# Designing a minibinder against an Hpt domain-containing protein

The target is an Hpt domain-containing protein from Hyphomicrobiales: MDESKFAERIARIRARFAAKLADKIQQTDAALPHMAGDGSDAVEAVATAYRQFHDVCGIGATVGFEATGRLARNLDAILVGPFRDHRGLAADELVKLKEALESLRIGARTEMQSKDSNRELAN

The starting design is a 90-residue minibinder: MSEEEAEELSEEVKRFKEKLLEIVSGDVWDKEELMDIIMELLGFDDLPLDEYTEEKLRKIVEKVLEAKKEGKSPDEIADIVYDEFEKMID

A model of the two together, with the target as the first chain:
């Protein structure tokens, strides 16, 4: 296998992962008020968040964002039960999810900024 | 990029390449063995396995096996794995 083509594919996948993660975090934060209860909207919001962050758990470390992947496991642990049971979140689960999402947002930003030497840190 | 950051990226790429080579080799044809290797490749080997994730990974295994049956090269099979990986990111 061509080593440079291989490295280019991984670098492209890593960049795409970083861009998509920011969108997923923002979408989930906006969806938090709708995840409570037993309505079909809550069940769908939980399922969407579960699928997104379960993939982040696996893929994060694979593409070199190990801390991001570990932080996503906190969301996965909260969401897997409600996902399997086809229900929304209880009040205590929603509080824990909100905290885990904020930790992920901060930790992912930190890790990705530290590992992206080509990115402008305009903050 | 610091030399240490370049070495870290190289190590991650190297590990991924080693697992990918196992997948695309002519020596692995067993569905369960491929499933285990693909789970390790994509980082799902230590996560709870739910029906949704299992179905996605099984589709990748089937595409790899079909490509092997068709006589596709290791590079062609690797491209299939990369394409499926990108779909999971979306």
């Amino acid at each position: 296998m061509d080593e440079s083509k291989f490295a280019e594919r991984i670098a492209r996948i890593r960049a795409r992962f970083a861009a998509k993660l920011a969108d997923k975090i923002q979408q989930t934060d906006a969806a938090l008020p709708h995840m409570a209860g037993d309505g079909s909207d809550a069940v769908e919001a939980v399922a969407t968040a579960y699928r997104q962050f379960h993939d982040v758990c696996g893929i994060g470390a694979t593409v070199g964002f190990e801390a991001t992947g570990r932080l996503a496991r906190n969301l996965d642990a909260i969401l897997v039960g409600p996902f399997r049971d086809h229900r929304g979140l209880a009040a205590d689960e929603l509080v824990k999810l909100k905290e885990a999402l904020e930790s992920l947002r901060i930790g992912a930003r930190t890790e990705m900024q530290s590992k992206d030497s080509n990115r402008e840190l305009a903050n | 990029m610091s030399e240490e950051e370049a070495e870290e990226l190289s190590e991650e790429v190297k590990r991924f390449k080693e697992k990918l080579l196992e997948i695309v080799s002519g020596d692995v044809w067993d569905k369960e063995e491929l499933m285990d290797i693909i789970m390790e490749l994509l980082g799902f080997d230590d996560l709870p396995l739910d029906e949704y994730t299992e179905e996605k990974l099984r589709k990748i295994v089937e595409k790899v096996l079909e490509a092997k049956k068709e006589g596709k090269s290791p590079d062609e099979i690797a491209d299939i794995v990369y394409d499926e990986f990108e779909k999971m990111i979306d």

The target's site is mostly helical. Phe6, Ile10, Ile13, Phe17 and Ile59 offer nonpolar surface, flanked by basic residues such as Arg9, Arg12 and Arg16. A more polar stretch includes Arg51, His54, Asp55 and Arg73. The binder meets these with its four helices and the loop between helices 2 and 3.

Nothing here was tested in an assay: all structures and effects on binding are model predictions. Each round applies mutations to the running best and is judged against it.

## Round 1

Problem: What does L9E + I89L do to the starting design?

Solution: It gives a predicted gain and becomes the running best. Binder Leu9 only grazed target Arg14, and Glu9 has no steady partner. In helix 4, Leu89 keeps isoleucine's packing on target Ile13, Arg16, Phe17 and Ile59, but leaves Lys20. These small shifts do not clearly explain the gain.

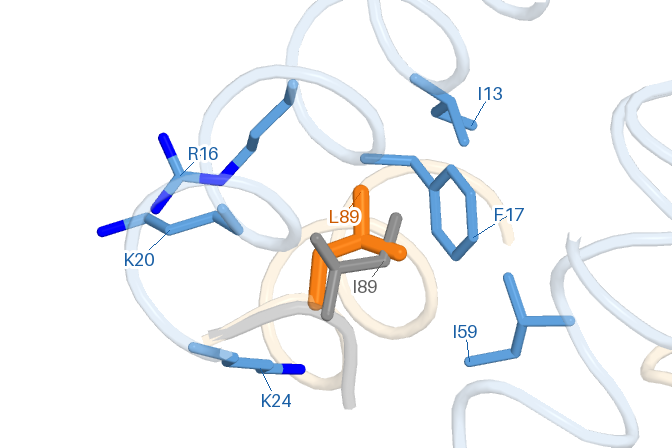
I89L near target Ile13, Phe17 and Ile59, with the old side chain gray, the new one orange and target residues blue. These views use one predicted model apiece and draw its polar contacts as dashes; a bond that most other predictions lack is treated as absent in the text.

## Round 2

Problem: How does L20V + D79N fare?

Solution: The predicted effect is negative. In helix 1, Leu20 rested on target Met1 and Phe6, whereas the shorter valine hardly reaches Phe6. Neutral Asn79 gives up aspartate's salt bridges to target Lys5 and Arg9. Either could contribute.

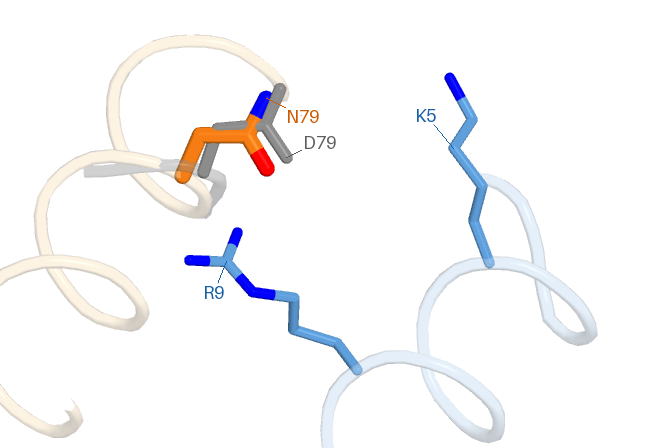
D79N beside target Lys5 and Arg9.

## Round 3

Problem: What follows from V13F + L49Q + M88H?

Solution: A large predicted loss follows. Binder Val13 packed on target Phe6, while the bulkier Phe13 lies against Ile10 and Val63 instead. Gln49 adds a backbone hydrogen bond with target Arg84, and His88 packs on target Ile59. New contacts alone evidently do not make a better design, and the cause is unresolved.

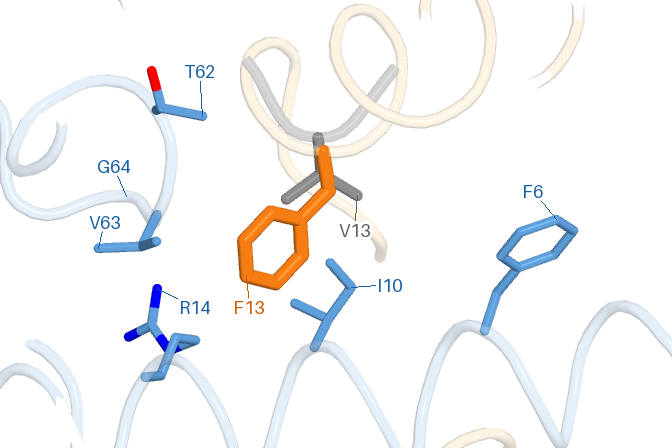
V13F with target Phe6, Ile10 and Val63.

## Round 4

Problem: Does E12I + E86K help or hurt?

Solution: The pair is computed to be strongly unfavorable. Ile12 removes a negative charge near target Glu66 and packs on Val63 and Gly64. Lys86, however, loses glutamate's salt bridges to target Arg9 and Arg12 and lies against Arg16. Placing a positive charge among arginines is the likelier cost.

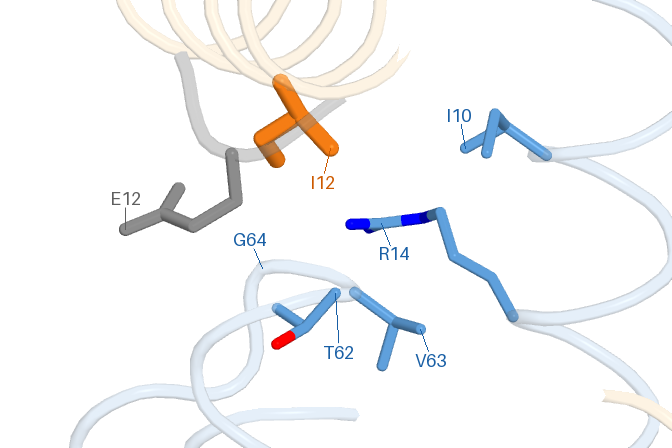
E12I near target Val63 and Gly64, with the old binder laid onto the new pose.

## Round 5

Problem: What about E12N + Y82F?

Solution: Predicted binding is essentially unchanged, and the running best stands. Asn12 hydrogen-bonds to the backbone of target Ala61. Phe82 keeps tyrosine's packing on target Phe6 and Arg9 and adds Ile10 and Ile13, suggesting that the hydroxyl is dispensable.

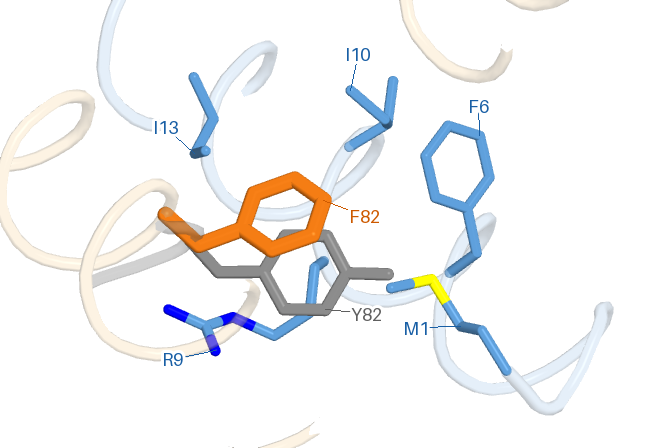
Y82F among target Phe6, Arg9, Ile10 and Ile13.

## Round 6

Problem: Where does F16M + F44L + D79N leave the design?

Solution: It comes out about level in predicted binding and is not kept. Met16 covers target Phe6, Ile10 and Thr62 as phenylalanine did. Leu44 stays on target Asp55 and Ile59 but leaves Gly58. Asn79 again forfeits its salt bridges, which points to L20V as the cost in round 2, unless the other mutations compensate here.

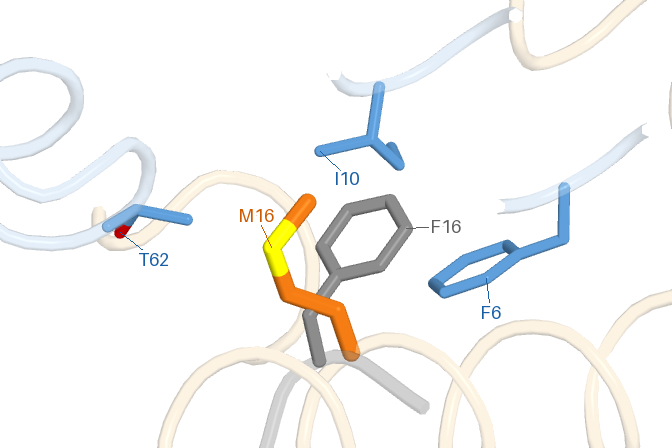
F16M against target Phe6, Ile10 and Thr62.

## Round 7

Problem: What is the effect of D50L + E86G?

Solution: The predicted effect is strongly negative. Binder Leu50 still packs on target Tyr50 and His54, though the backbone hydrogen bond with His54 goes. Gly86 has no side chain to pair with target Arg9 and Arg12. Glycine also tends to destabilize helices, so helix 4 may pay twice.

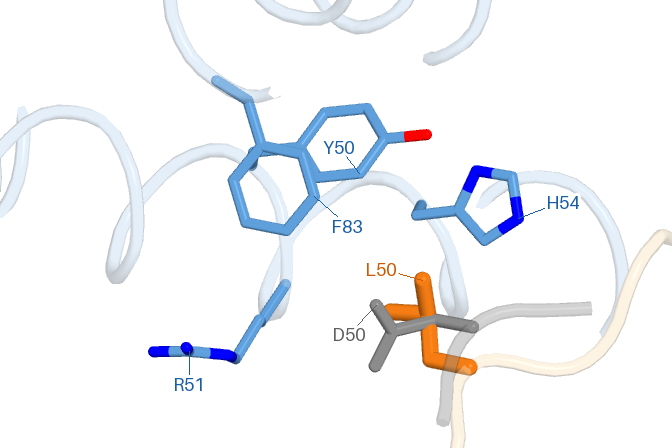
D50L beside target Tyr50 and His54.

## Round 8

Problem: How does L20F + L42F compare with the running best?

Solution: It is a poorer predicted binder. Phe20 touches target Met1 and Phe6 as leucine did, but binder Val13 loses Phe6 and binder Lys17 loses Met1. In helix 2, Phe42 lacks the earlier backbone hydrogen bond with target Thr62. The larger rings may be displacing their neighbors.

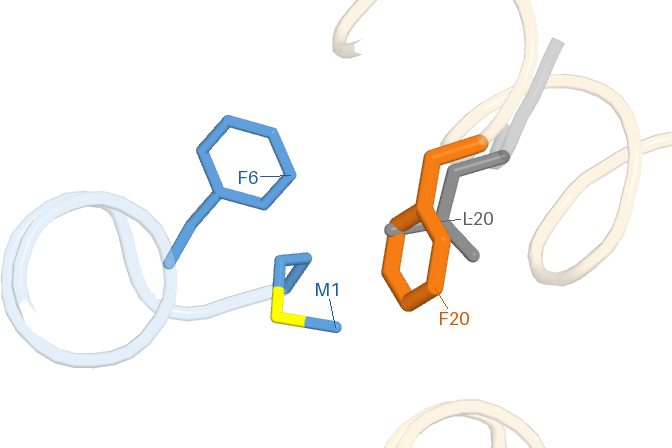
L20F with target Met1 and Phe6.

## Round 9

Problem: What happens with M88R + L89Q?

Solution: The predicted loss is large. The complex cannot be modelled with confidence, so the new contacts are unknown. Met88 lay lightly against target Asp55 and Ile59, while Leu89 covered target Ile13, Phe17 and Ile59. Making both polar plausibly removes a hydrophobic anchor.

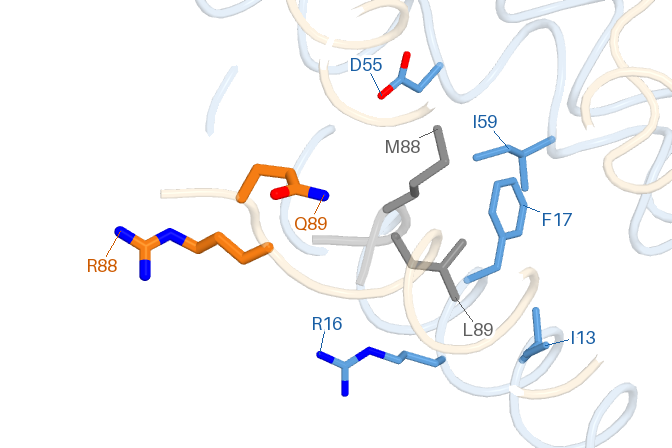
M88R + L89Q near target Ile13, Phe17, Asp55 and Ile59, with the variant laid onto the earlier design's pose.

## Round 10

Problem: How does L20F + Y52Q turn out?

Solution: It is computed to be very unfavorable. In helix 3, Gln52 preserves tyrosine's hydrogen bond and packing with target Arg51. Phe20 keeps target Met1 and Phe6, while binder Val13 and Lys17 lose their contacts there, as in round 8. The repetition casts suspicion on Phe20, but the contacts do not explain the size of the loss.

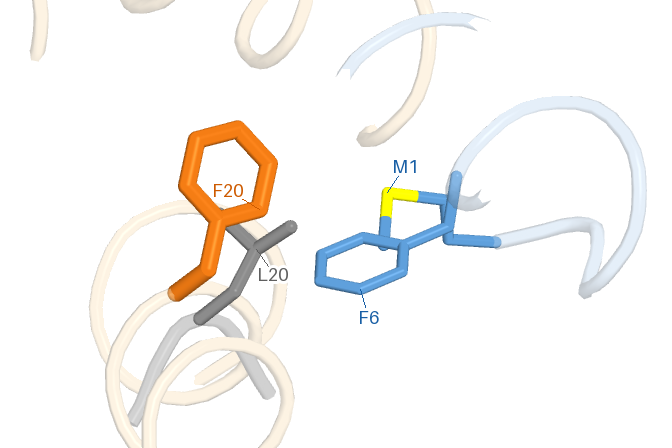
L20F next to target Met1 and Phe6.

## Round 11

Problem: What comes of L20H + D46N + M88S?

Solution: The result is a much poorer predicted binder. His20 brings a polar ring to the nonpolar side chains of target Met1 and Phe6. In the loop, Asn46 loses aspartate's salt bridge to target Arg73, and the small Ser88 only brushes target Asp55. All three are plausible costs.

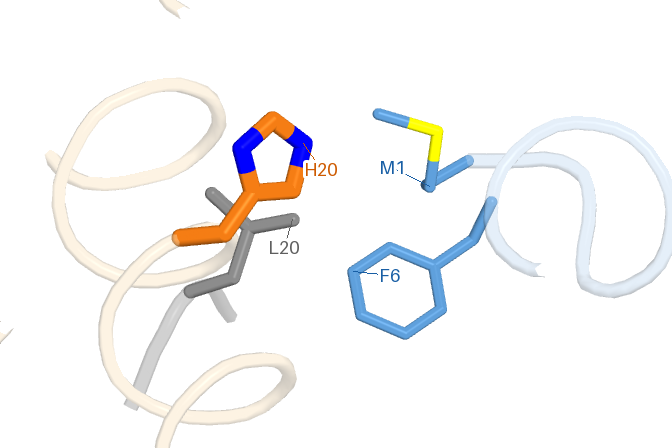
L20H against target Met1 and Phe6.

## Round 12

Problem: Which way does D50Y + E86Y move the prediction?

Solution: It produces a predicted loss. The binder's new Tyr50 leaves target His54 and spreads over target Tyr50, Val80, Phe83 and Arg84. Tyr86 rests on target Arg16 without the salt bridges to Arg9 and Arg12. The wider packing apparently cannot make up for what is surrendered.

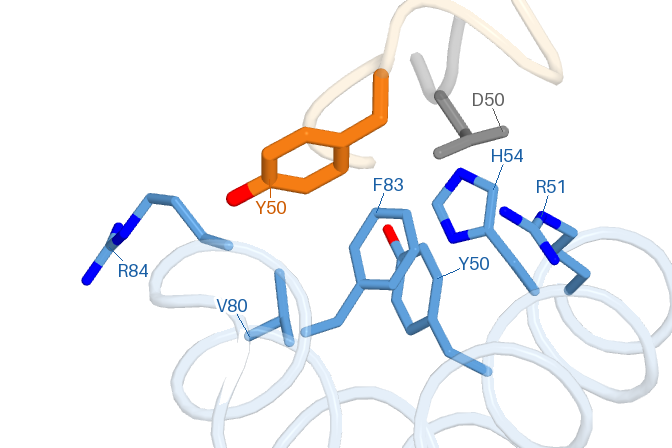
D50Y with target Tyr50, His54, Val80, Phe83 and Arg84.

## Round 13

Problem: What should we expect of V13G + L42Y?

Solution: The predicted effect is negative. Tyr42 retains the backbone hydrogen bond with target Thr62. Gly13 no longer reaches target Phe6, and neither does binder Phe16. Removing valine probably thins the packing and may loosen helix 1.

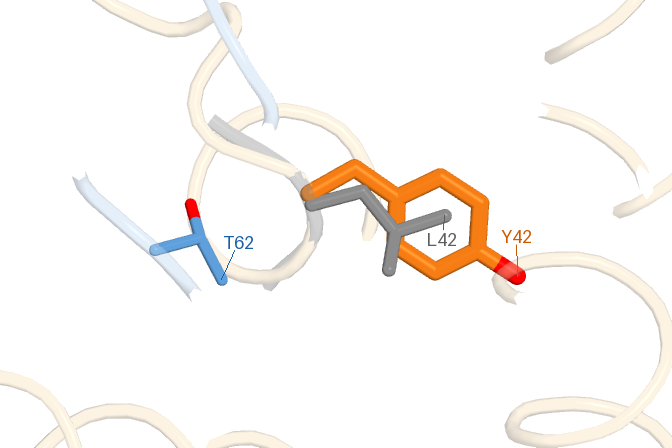
L42Y beside target Thr62.

## Round 14

Problem: How does L20Q + E86V perform?

Solution: This pair is computed to be unfavorable. Polar Gln20 holds target Phe6 but lets go of Met1. Val86 touches target Arg16 and cannot form glutamate's salt bridges. Every replacement of Glu86 so far accompanies a predicted loss, though always with a second mutation.

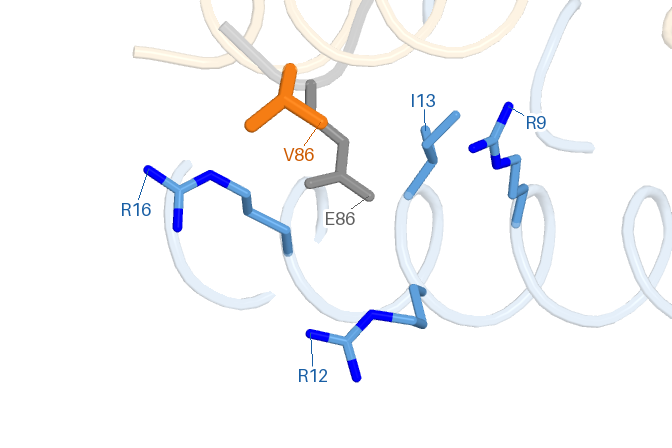
E86V among target Arg9, Arg12, Ile13 and Arg16.

## Round 15

Problem: What does L47K + D50I + Y52E do?

Solution: It makes a better predicted binder, and all three mutations are carried forward. Leu47 packed on target Cys57 and Arg73, whereas Lys47 forms a salt bridge with target Asp76. Ile50 keeps target Tyr50 and His54 and adds Phe83, a good match for a hydrophobic side chain. Glu52 turns a hydrogen bond with target Arg51 into a salt bridge. Better charge pairing and packing are plausible reasons, but no mutation can be credited alone.

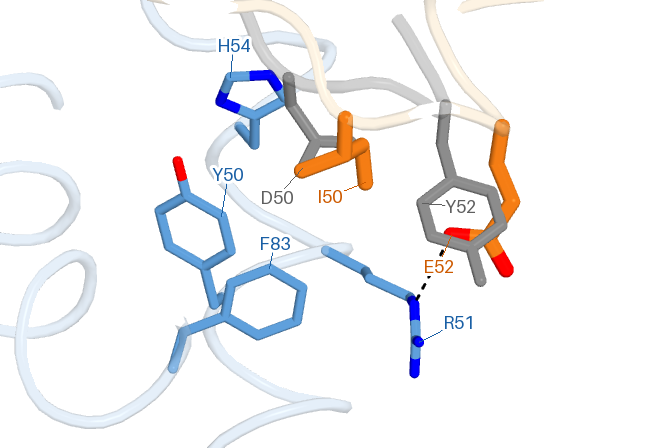
D50I + Y52E with target Tyr50, Arg51, His54 and Phe83.

## Round 16

Problem: How does F44L + M88F compare?

Solution: It brings a predicted gain and becomes the running best. Leu44 makes only glancing contact with target His54 and Asp55, where phenylalanine packed. Phe88 extends methionine's contact with target Asp55 onto nonpolar Ile59. His88 also reached Ile59 in round 3, so hydrophobic character may matter beyond reach. F44L appeared in the level round 6, which hints at Phe88 as the contributor, but the background differs.

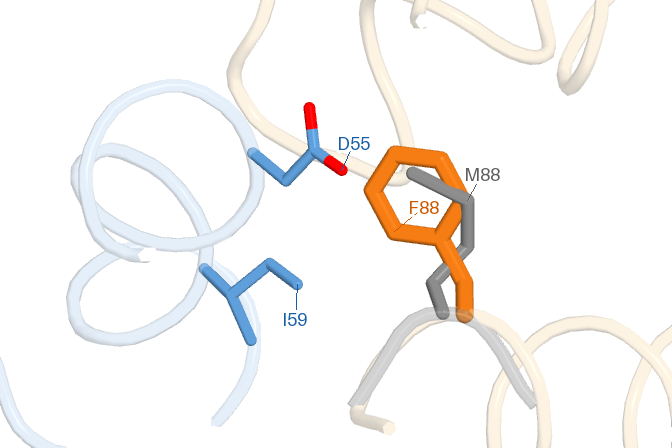
M88F against target Asp55 and Ile59.

## Round 17

Problem: What is the outcome of E12K + L21I + E86D?

Solution: The combination is computed to be unfavorable. Lys12 turns a like-charge approach to target Glu66 into a salt bridge, and Ile21 stays on target Met1. Asp86 keeps its charge but pairs with target Arg16, losing Arg9, Arg12 and Ile13. Glutamate's length may therefore matter along with its charge.

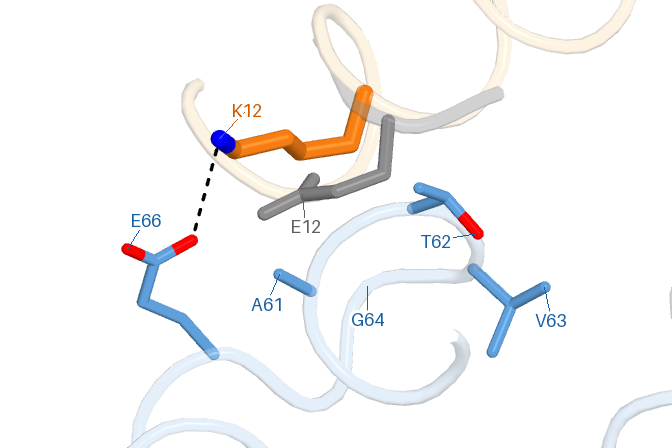
E12K near target Gly64 and Glu66.

## Round 18

Problem: What does E12N + V13I change?

Solution: The predicted effect is about neutral, so the running best stays. Asn12 hydrogen-bonds to target Glu66 and the Ala61 backbone. Ile13 keeps target Phe6 and adds Val63. As in round 5, removing the like charge at position 12 brings no evident benefit.

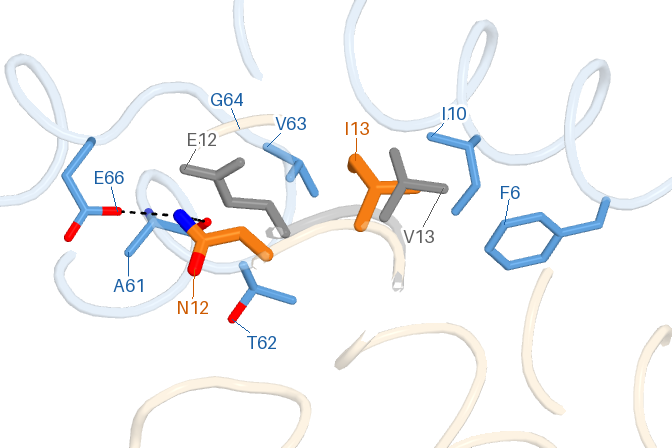
E12N + V13I with target Phe6, Ala61, Val63 and Glu66.

## What this target wants

The overall best comes from round 16 and carries L9E + F44L + L47K + D50I + Y52E + M88F + I89L. It has a confidently modelled interface and is a far better predicted binder than the start.

Its sequence is: MSEEEAEEESEEVKRFKEKLLEIVSGDVWDKEELMDIIMELLGLDDKPLIEETEEKLRKIVEKVLEAKKEGKSPDEIADIVYDEFEKFLD

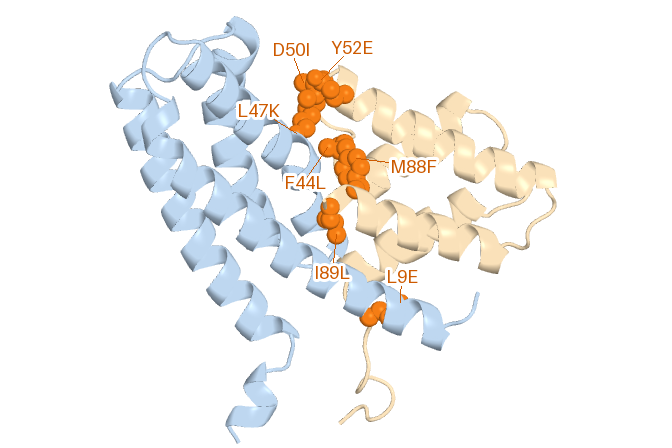
The final complex, with the target pale blue, the binder pale orange and side chains that differ from the start as orange spheres.

Because mutations came in groups, preferences at single positions are inferences. The predictions favor nonpolar side chains over the target's hydrophobic surface. Around target Met1 and Phe6, that means leucine at binder position 20, valine or isoleucine at 13, and phenylalanine or methionine at 16. In helix 4, an aromatic ring at 82 meets target Phe6, while Phe85, Phe88 and Leu89 gather around target Ile59. In the loop, Ile50 suits target His54 and Phe83.

Around that packing, the predictions favor complementary charges. The best supported is binder Glu86, which reaches target Arg9 and Arg12. Binder Asp46, Lys47 and Glu52 pair with target Arg73, Asp76 and Arg51, respectively. Binder Asp79, Asp83 and Asp90 also meet basic residues, although Asp79 appears replaceable.

The predictions argue against replacing Glu86 or Leu20, putting glycine or phenylalanine at 13, and making 88 or 89 polar.